# Side-chain swaps in a nanobody against an ArnR1-like domain

The target is an ArnR1-like winged helix-turn-helix domain-containing protein from Thermocladium.

Target sequence: MRDSKKKRSRIEIIADILKYLDNNGCSRPTRMSTALNLSYDKLMDYVKELAAKGMIETNIEGICITSRGLQFLREYIRWSSFAKSFGIDI

Starting nanobody, numbered sequentially: QVQLQESGGGLVQAGGSLRLSCAASGRTSDLAAMGWFRQAPGKEREFVAAIDLIIDITYDADSVKGRFAISRDNAKNTVYLQMNSLKPEDTAVYYCAAAVGLRIPYLPESYDYWGQGTQVTVSS

All structures and effects on binding reported here come from computation rather than experiment.

## I57->P, Y59->I and R103->K

In the starting binder, the first baseline, CDR2 residues I57 and Y59 lie against target K48, with I57 also reaching M44. In CDR3, R103 forms a salt bridge with target E57 and contacts G54 and T66. On this prediction, the swaps would make binding much weaker. No reliable pose emerges, so the cause cannot be traced.

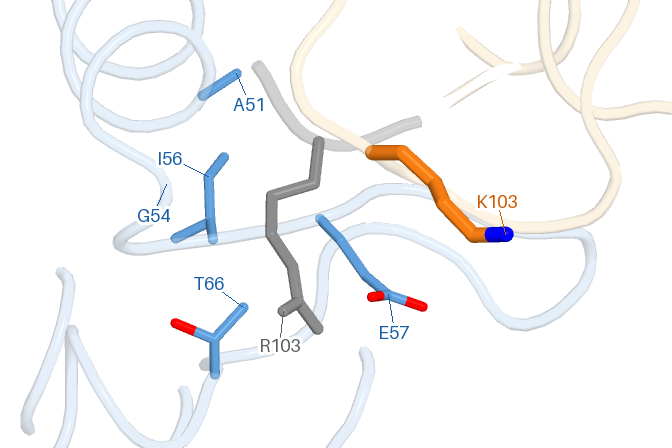
R103->K, overlaid on the baseline pose near target G54, E57 and T66, with the old side chain gray, the new one orange and target residues blue. In every panel, a dashed line is a polar contact in that particular model; some don't hold up in repeat predictions, and the text doesn't count them.

## G101->R, L102->F and I104->G

In CDR3, G101 grazes target T58 and N59. L102 and I104 make backbone hydrogen bonds to target T58 and A51, respectively, and I104 also contacts G54. In terms of binding, these swaps presumably make the binder inferior to the baseline. R101 gains a salt bridge to target E57 and F102 keeps its bond, but G104 only brushes A51. Losing the anchor at 104 may outweigh the new charge pair.

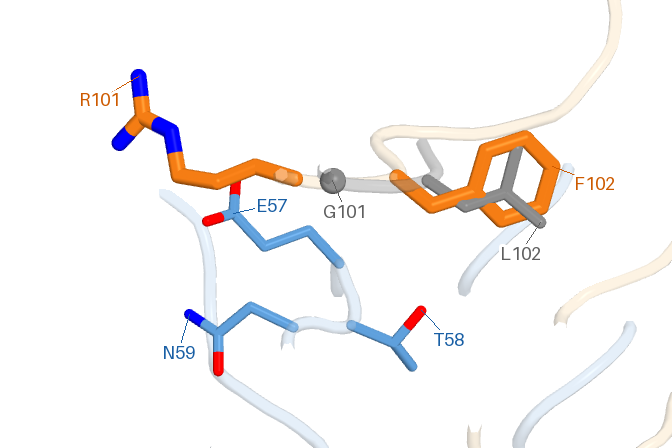
L102->F and G101->R beside target E57, T58 and N59.

## L102->A and I104->L

Binder L102 and I104 hold target T58 and A51 through backbone hydrogen bonds. Following these swaps, predicted binding is enhanced, and the variant becomes the baseline.

Both bonds persist, and L104 contacts target K53 as well as G54. Binder I55 now reaches target M44, P105 meets A52, and Y59 hydrogen-bonds to the K48 backbone, while D52 lies less closely against T58. A backbone bond needs no large side chain, which may explain why alanine suffices at 102. Leucine may fit better at the end of the target helix, though neither swap is tested alone.

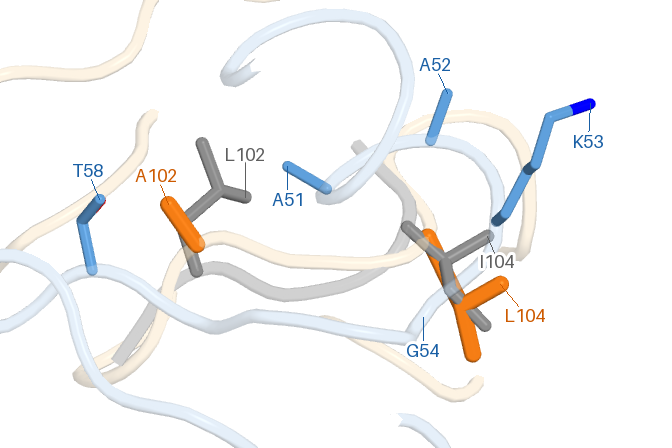
I104->L and L102->A near target A51, K53, G54 and T58.

## D52->G, R103->G and L104->Q

D52 in CDR2 hydrogen-bonds to target T58, R103 pairs with E57, and L104 bonds to A51 while covering K53 and G54. For this variant, the predicted affinity declines sharply. The complex cannot be modelled with confidence. Removing the arginine's charge and making 104 polar are both plausible causes.

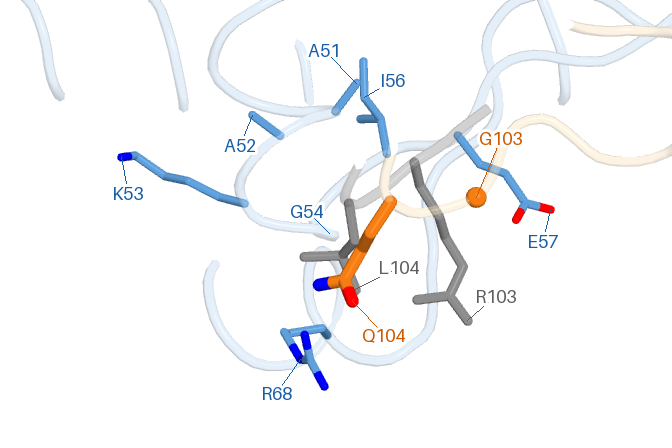
L104->Q and R103->G near target A51, K53, G54 and E57.

## R103->L and L104->I

Binder R103 supplies the salt bridge to target E57, and L104 sits against K53 and G54. If the binder takes on these swaps, its engagement will likely be severely impaired. No dependable pose is found. Since the starting design accommodates I104, suspicion falls mainly on leucine at 103, which cannot pair with a carboxylate.

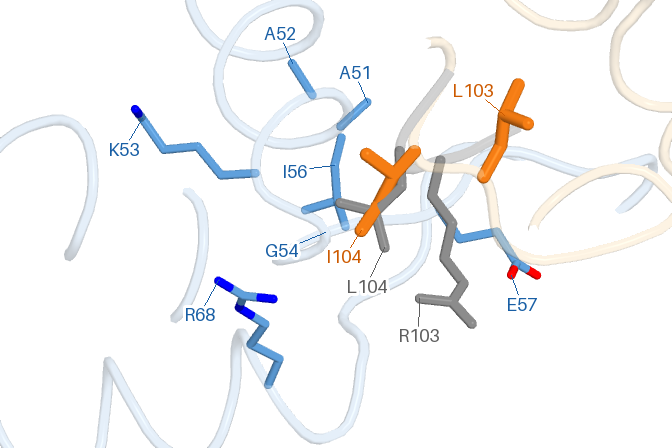
R103->L and L104->I, overlaid on the baseline pose near target K53, G54 and E57.

## D30->Y, A102->H and P105->W

D30 in CDR1 skims target I60, A102 bonds to the T58 backbone, and P105 rests against A52. On this prediction, the larger side chains would make binding much weaker.

Y30 gains contact with target I60 and H102 keeps the backbone bond, but W105 scarcely reaches A52. Binder I54 and I55 lose target I60 and M44, and Y59 loses its hydrogen bond, although D52 moves closer to T58. Added bulk in CDR3 may unseat CDR2.

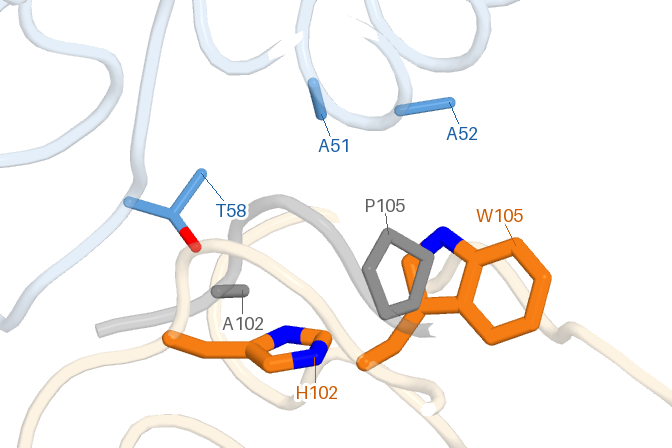
A102->H and P105->W beside target A51, A52 and T58.

## D52->L and R103->Y

Binder D52 hydrogen-bonds to target T58, and R103 pairs with E57. For binding, these swaps presumably leave the design far inferior to the baseline.

L52 only grazes target A51 and T58, and Y103 lies against G54 and T66 with no salt bridge. Binder I57 gains target V47, while P105 loses A52. Nonpolar contact around 103 apparently cannot replace the charge pair, although the hydrogen bond at 52 is lost too.

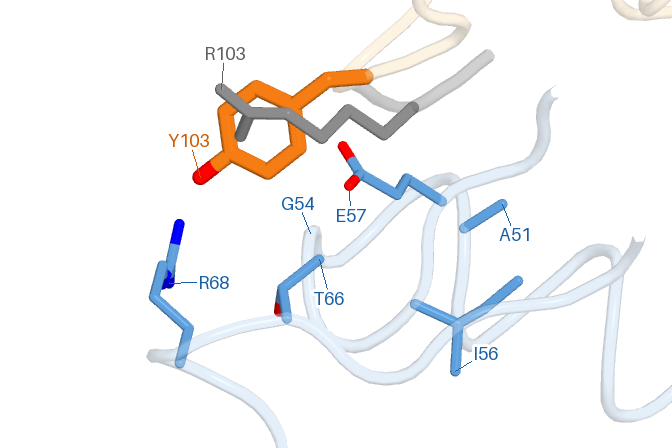
R103->Y near target G54, E57 and T66.

## I55->V, D56->P and G101->T

In CDR2, I55 contacts target P29, M44 and T58, while D56 has no consistent partner. In CDR3, G101 brushes target E57 and T58. Following these swaps, modelled binding is enhanced, and all are carried into the new baseline.

V55 contacts target M44 and I63, P56 settles against Y40 and M44, and T101 meets E57. Binder I57 also gains target V47. Proline probably suits this hydrophobic helix face better than a charged aspartate and may stiffen the loop, though the swaps share the credit.

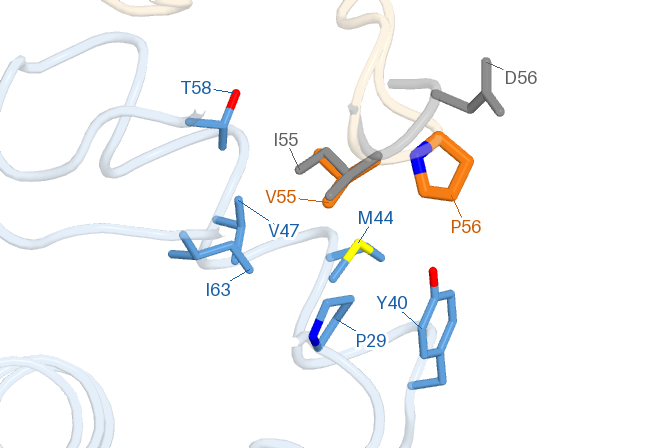
I55->V and D56->P near target Y40, M44 and I63.

## I54->L, Y59->D and R103->H

Binder I54 contacts target T58, N59 and I60, Y59 lies along K48 and bonds to its backbone, and R103 pairs with E57. For this variant, the computed affinity declines steeply, with no trustworthy pose. Histidine is shorter than arginine and mostly neutral, and aspartate lacks tyrosine's ring, so either could contribute.

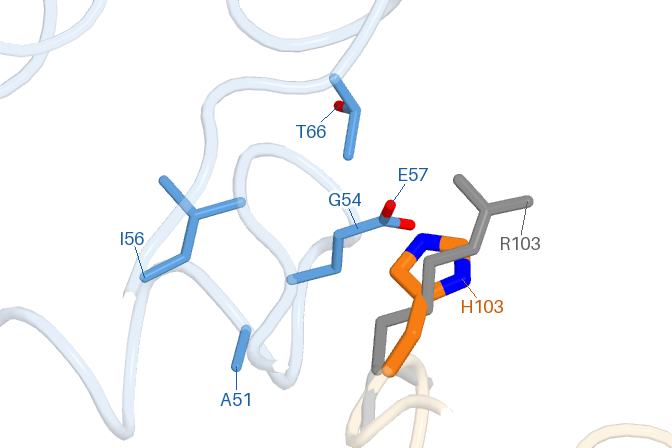
R103->H near target G54, E57 and T66.

## P56->Y, Y59->D and L104->F

Binder P56 contacts target Y40 and M44, Y59 holds K48, and L104 covers K53 and G54. With these swaps, engagement will likely be greatly impaired. The pose is too uncertain to apportion the loss. Y59->D recurs from the previous variant, hinting that an acid near target K48 is no substitute for a ring.

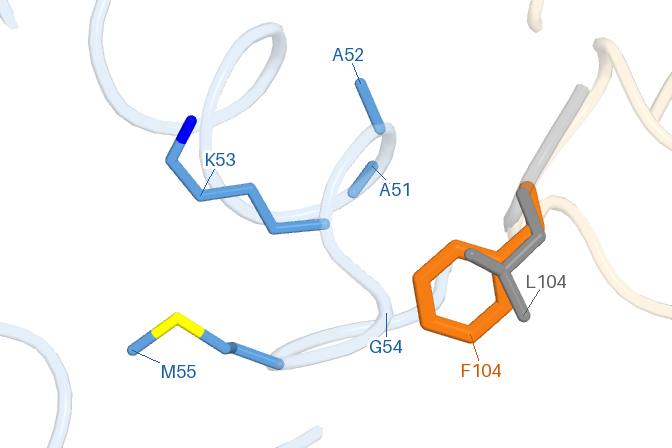
L104->F, overlaid on the baseline pose near target A51, K53 and G54.

## V55->I, P56->D and L104->G

Binder V55 and P56 cover target Y40, M44 and I63 between them, and L104 bonds to A51. On this prediction, the swaps would make binding much weaker.

I55 contacts target P29 and I63, D56 finds no stable partner, and G104 loses the backbone bond. Binder Y59 also loses its hydrogen bond and P105 its contact, while D52 and A102 draw closer to target T58. Both loops appear to loosen, and glycine at 104 again accompanies a loss.

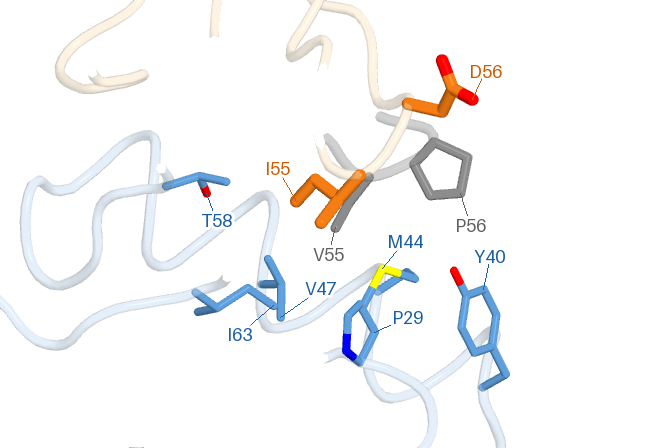
V55->I and P56->D near target P29, Y40, M44 and I63.

## D30->N and Y59->F

Binder D30 lightly touches target I60, and Y59 both contacts and hydrogen-bonds to K48. In terms of binding, these swaps presumably leave the design on par with the baseline, which is retained. N30 stays peripheral, and F59 keeps the K48 contact without the bond. The ring, which can lie along lysine's hydrocarbon stem, seems to matter more than the hydroxyl.

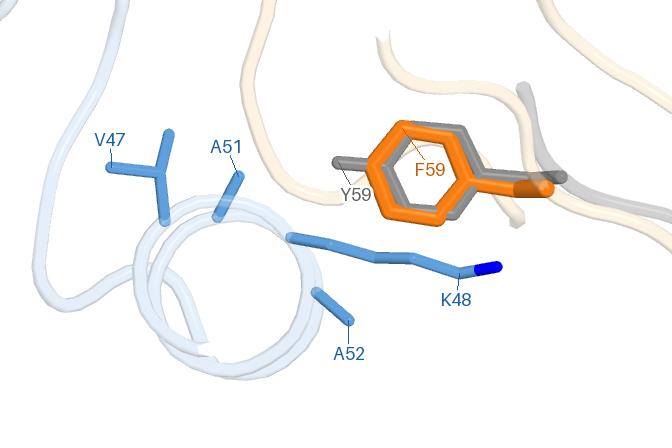
Y59->F beside target V47, K48, A51 and A52.

## D30->G, P56->G and P105->L

Binder D30 skims target I60, P56 contacts Y40 and M44, and P105 meets A52. Following these swaps, predicted binding is reduced. G30 remains marginal, neither G56 nor L105 holds a lasting contact, and binder V55 loses target M44. The prolines may supply both contact surface and loop shape, but their roles are not separated here.

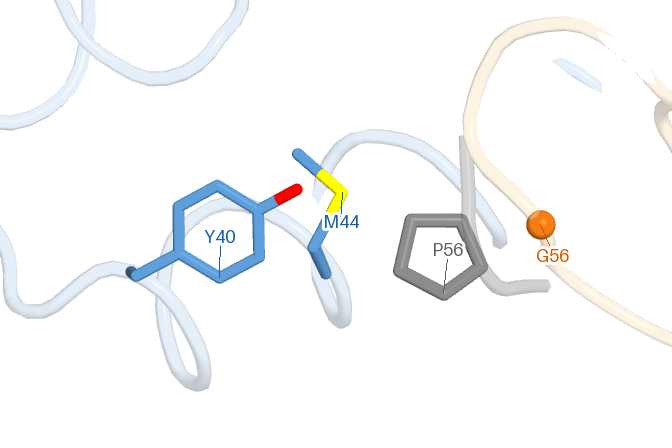
P56->G beside target Y40 and M44.

## D30->E, Y59->F and Y106->F

Binder D30 grazes target I60, while Y59 and Y106 hydrogen-bond to the backbones of target K48 and A52. For this variant, the predicted affinity holds about steady, and the baseline stands. E30 remains peripheral, and binder P105 loses target A52. Both phenylalanines contact the same target residues as the tyrosines, suggesting that neither hydroxyl is essential.

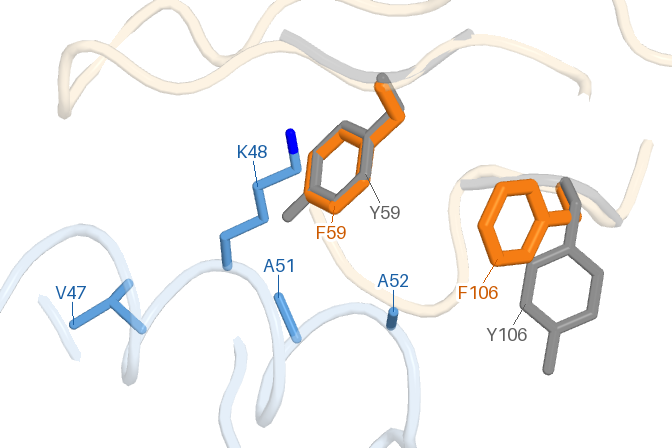
Y59->F and Y106->F beside target K48, A51 and A52.

## A102->H and R103->I

Binder A102 bonds to the backbone of target T58, next to the salt bridge from R103 to E57. If the binder takes on these swaps, engagement will likely be strongly impaired. H102 keeps its bond, and I103 touches target G54 and E57 without pairing charges. The missing bridge is a likely cause, although H102 also appears in an earlier large loss.

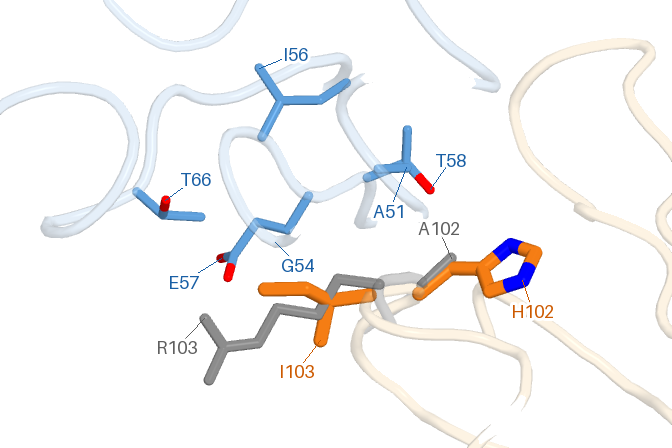
R103->I and A102->H near target G54, E57 and T58.

## D52->L, L104->F and Y106->Q

Binder D52 hydrogen-bonds to target T58, L104 bonds to A51 and covers K53 and G54, and Y106 bonds to the A52 backbone. On this prediction, the swaps would make binding stronger, and the variant becomes the baseline.

F104 keeps leucine's interactions and extends to target R68. Q106 both bonds to and rests against A52, while L52 only grazes T58. Binder R103 adds target G54 and T66, and D30 closes on I60, whereas I54 loses T58 and P105 loses A52.

The ring's longer reach may help, though no swap is isolated. The earlier losses involving D52->L and L104->F probably arise from the swaps accompanying them.

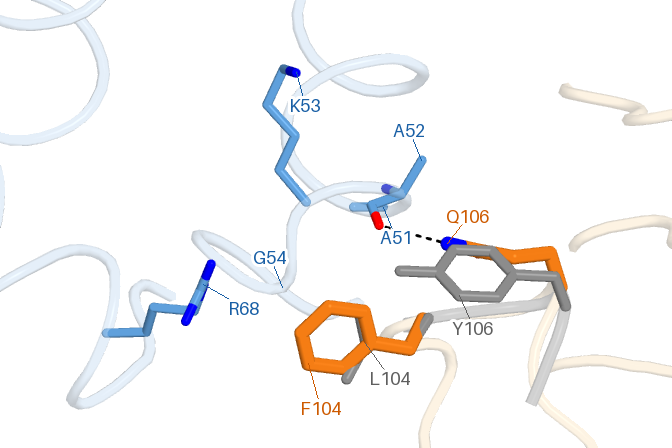
L104->F and Y106->Q near target A52, K53, G54 and R68.

## V55->N, V100->Q and Q106->F

Binder V55 contacts target M44 and I63, V100 in CDR3 brushes T58 and N59, and Q106 bonds to A52. For binding, these swaps presumably make the design far inferior to the baseline. No credible pose results. F106 is tolerated in an earlier variant, which points toward the polar asparagine in a hydrophobic patch or the longer side chain at 100.

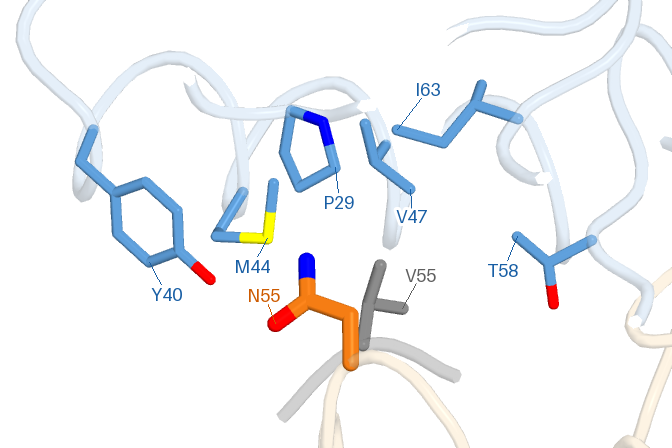
V55->N, overlaid on the baseline pose near target P29, M44 and I63.

## D30->W, Y59->R and T101->S

Binder D30 contacts target I60, Y59 holds K48, and T101 meets E57. Following these swaps, predicted binding is greatly reduced, and the pose is unresolved. R59 may be repelled by target K48, but the bulk of W30 or the lost methyl at 101 could also matter.

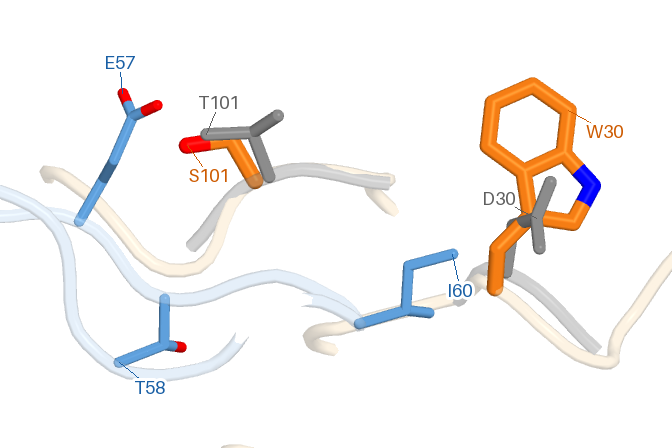
T101->S and D30->W, overlaid on the baseline pose near target E57, T58 and I60.

## Y59->N, R103->K and F104->V

Binder Y59 holds target K48, R103 pairs with E57, and F104 bonds to A51 and spans K53, G54 and R68. For this variant, the computed affinity declines sharply.

N59 still contacts target K48, but K103 forms no salt bridge and V104 loses the backbone bond. Binder P56 leaves target Y40 and M44, and D30 leaves I60, although V55 gains T58. Positive charge alone seems insufficient at 103, where arginine's reach and forked tip may be needed.

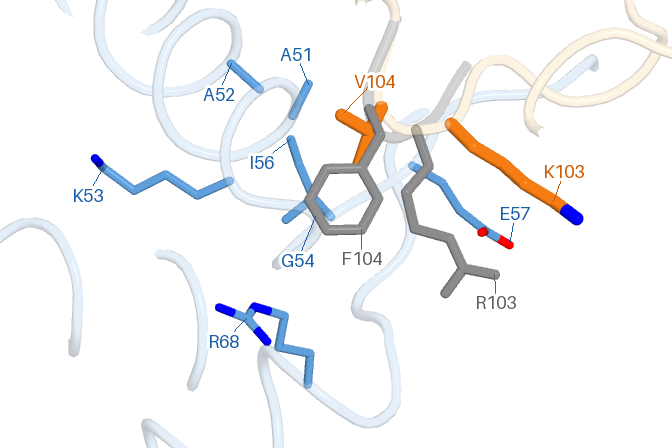
F104->V and R103->K near target A51, G54, E57 and R68.

## Final design and target preferences

The best design combines D52->L, I55->V, D56->P, G101->T, L102->A, I104->F and Y106->Q. It has a confidently modelled interface and is predicted to bind far better than the start.

Final sequence: QVQLQESGGGLVQAGGSLRLSCAASGRTSDLAAMGWFRQAPGKEREFVAAILLIVPITYDADSVKGRFAISRDNAKNTVYLQMNSLKPEDTAVYYCAAAVTARFPQLPESYDYWGQGTQVTVSS

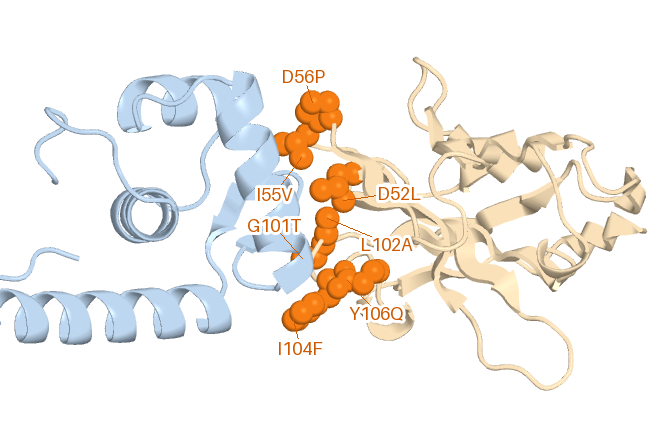
The final complex, with the target pale blue, the binder pale orange and side chains that differ from the start as orange spheres.

The predictions favor arginine at binder position 103, paired with target E57. Every variant replacing it fares far worse, though each carries other swaps. On either side, binder 102 and 104 make backbone bonds to target T58 and A51. Alanine suffices at 102, while 104 favors a large hydrophobic side chain, leucine or phenylalanine, over target K53 and G54. Binder T101 and Q106 add contacts with target E57 and A52.

In CDR2, the predictions favor nonpolar V55, P56 and I57 against target Y40, M44, V47 and I63, with binder I54 beside target N59 and I60. Position 59 prefers an aromatic ring along target K48, with or without a hydroxyl.

On the same evidence, a design should avoid replacing binder R103, P56 or P105, placing small or polar residues at 104, putting histidine at 102, or giving up the ring at 59.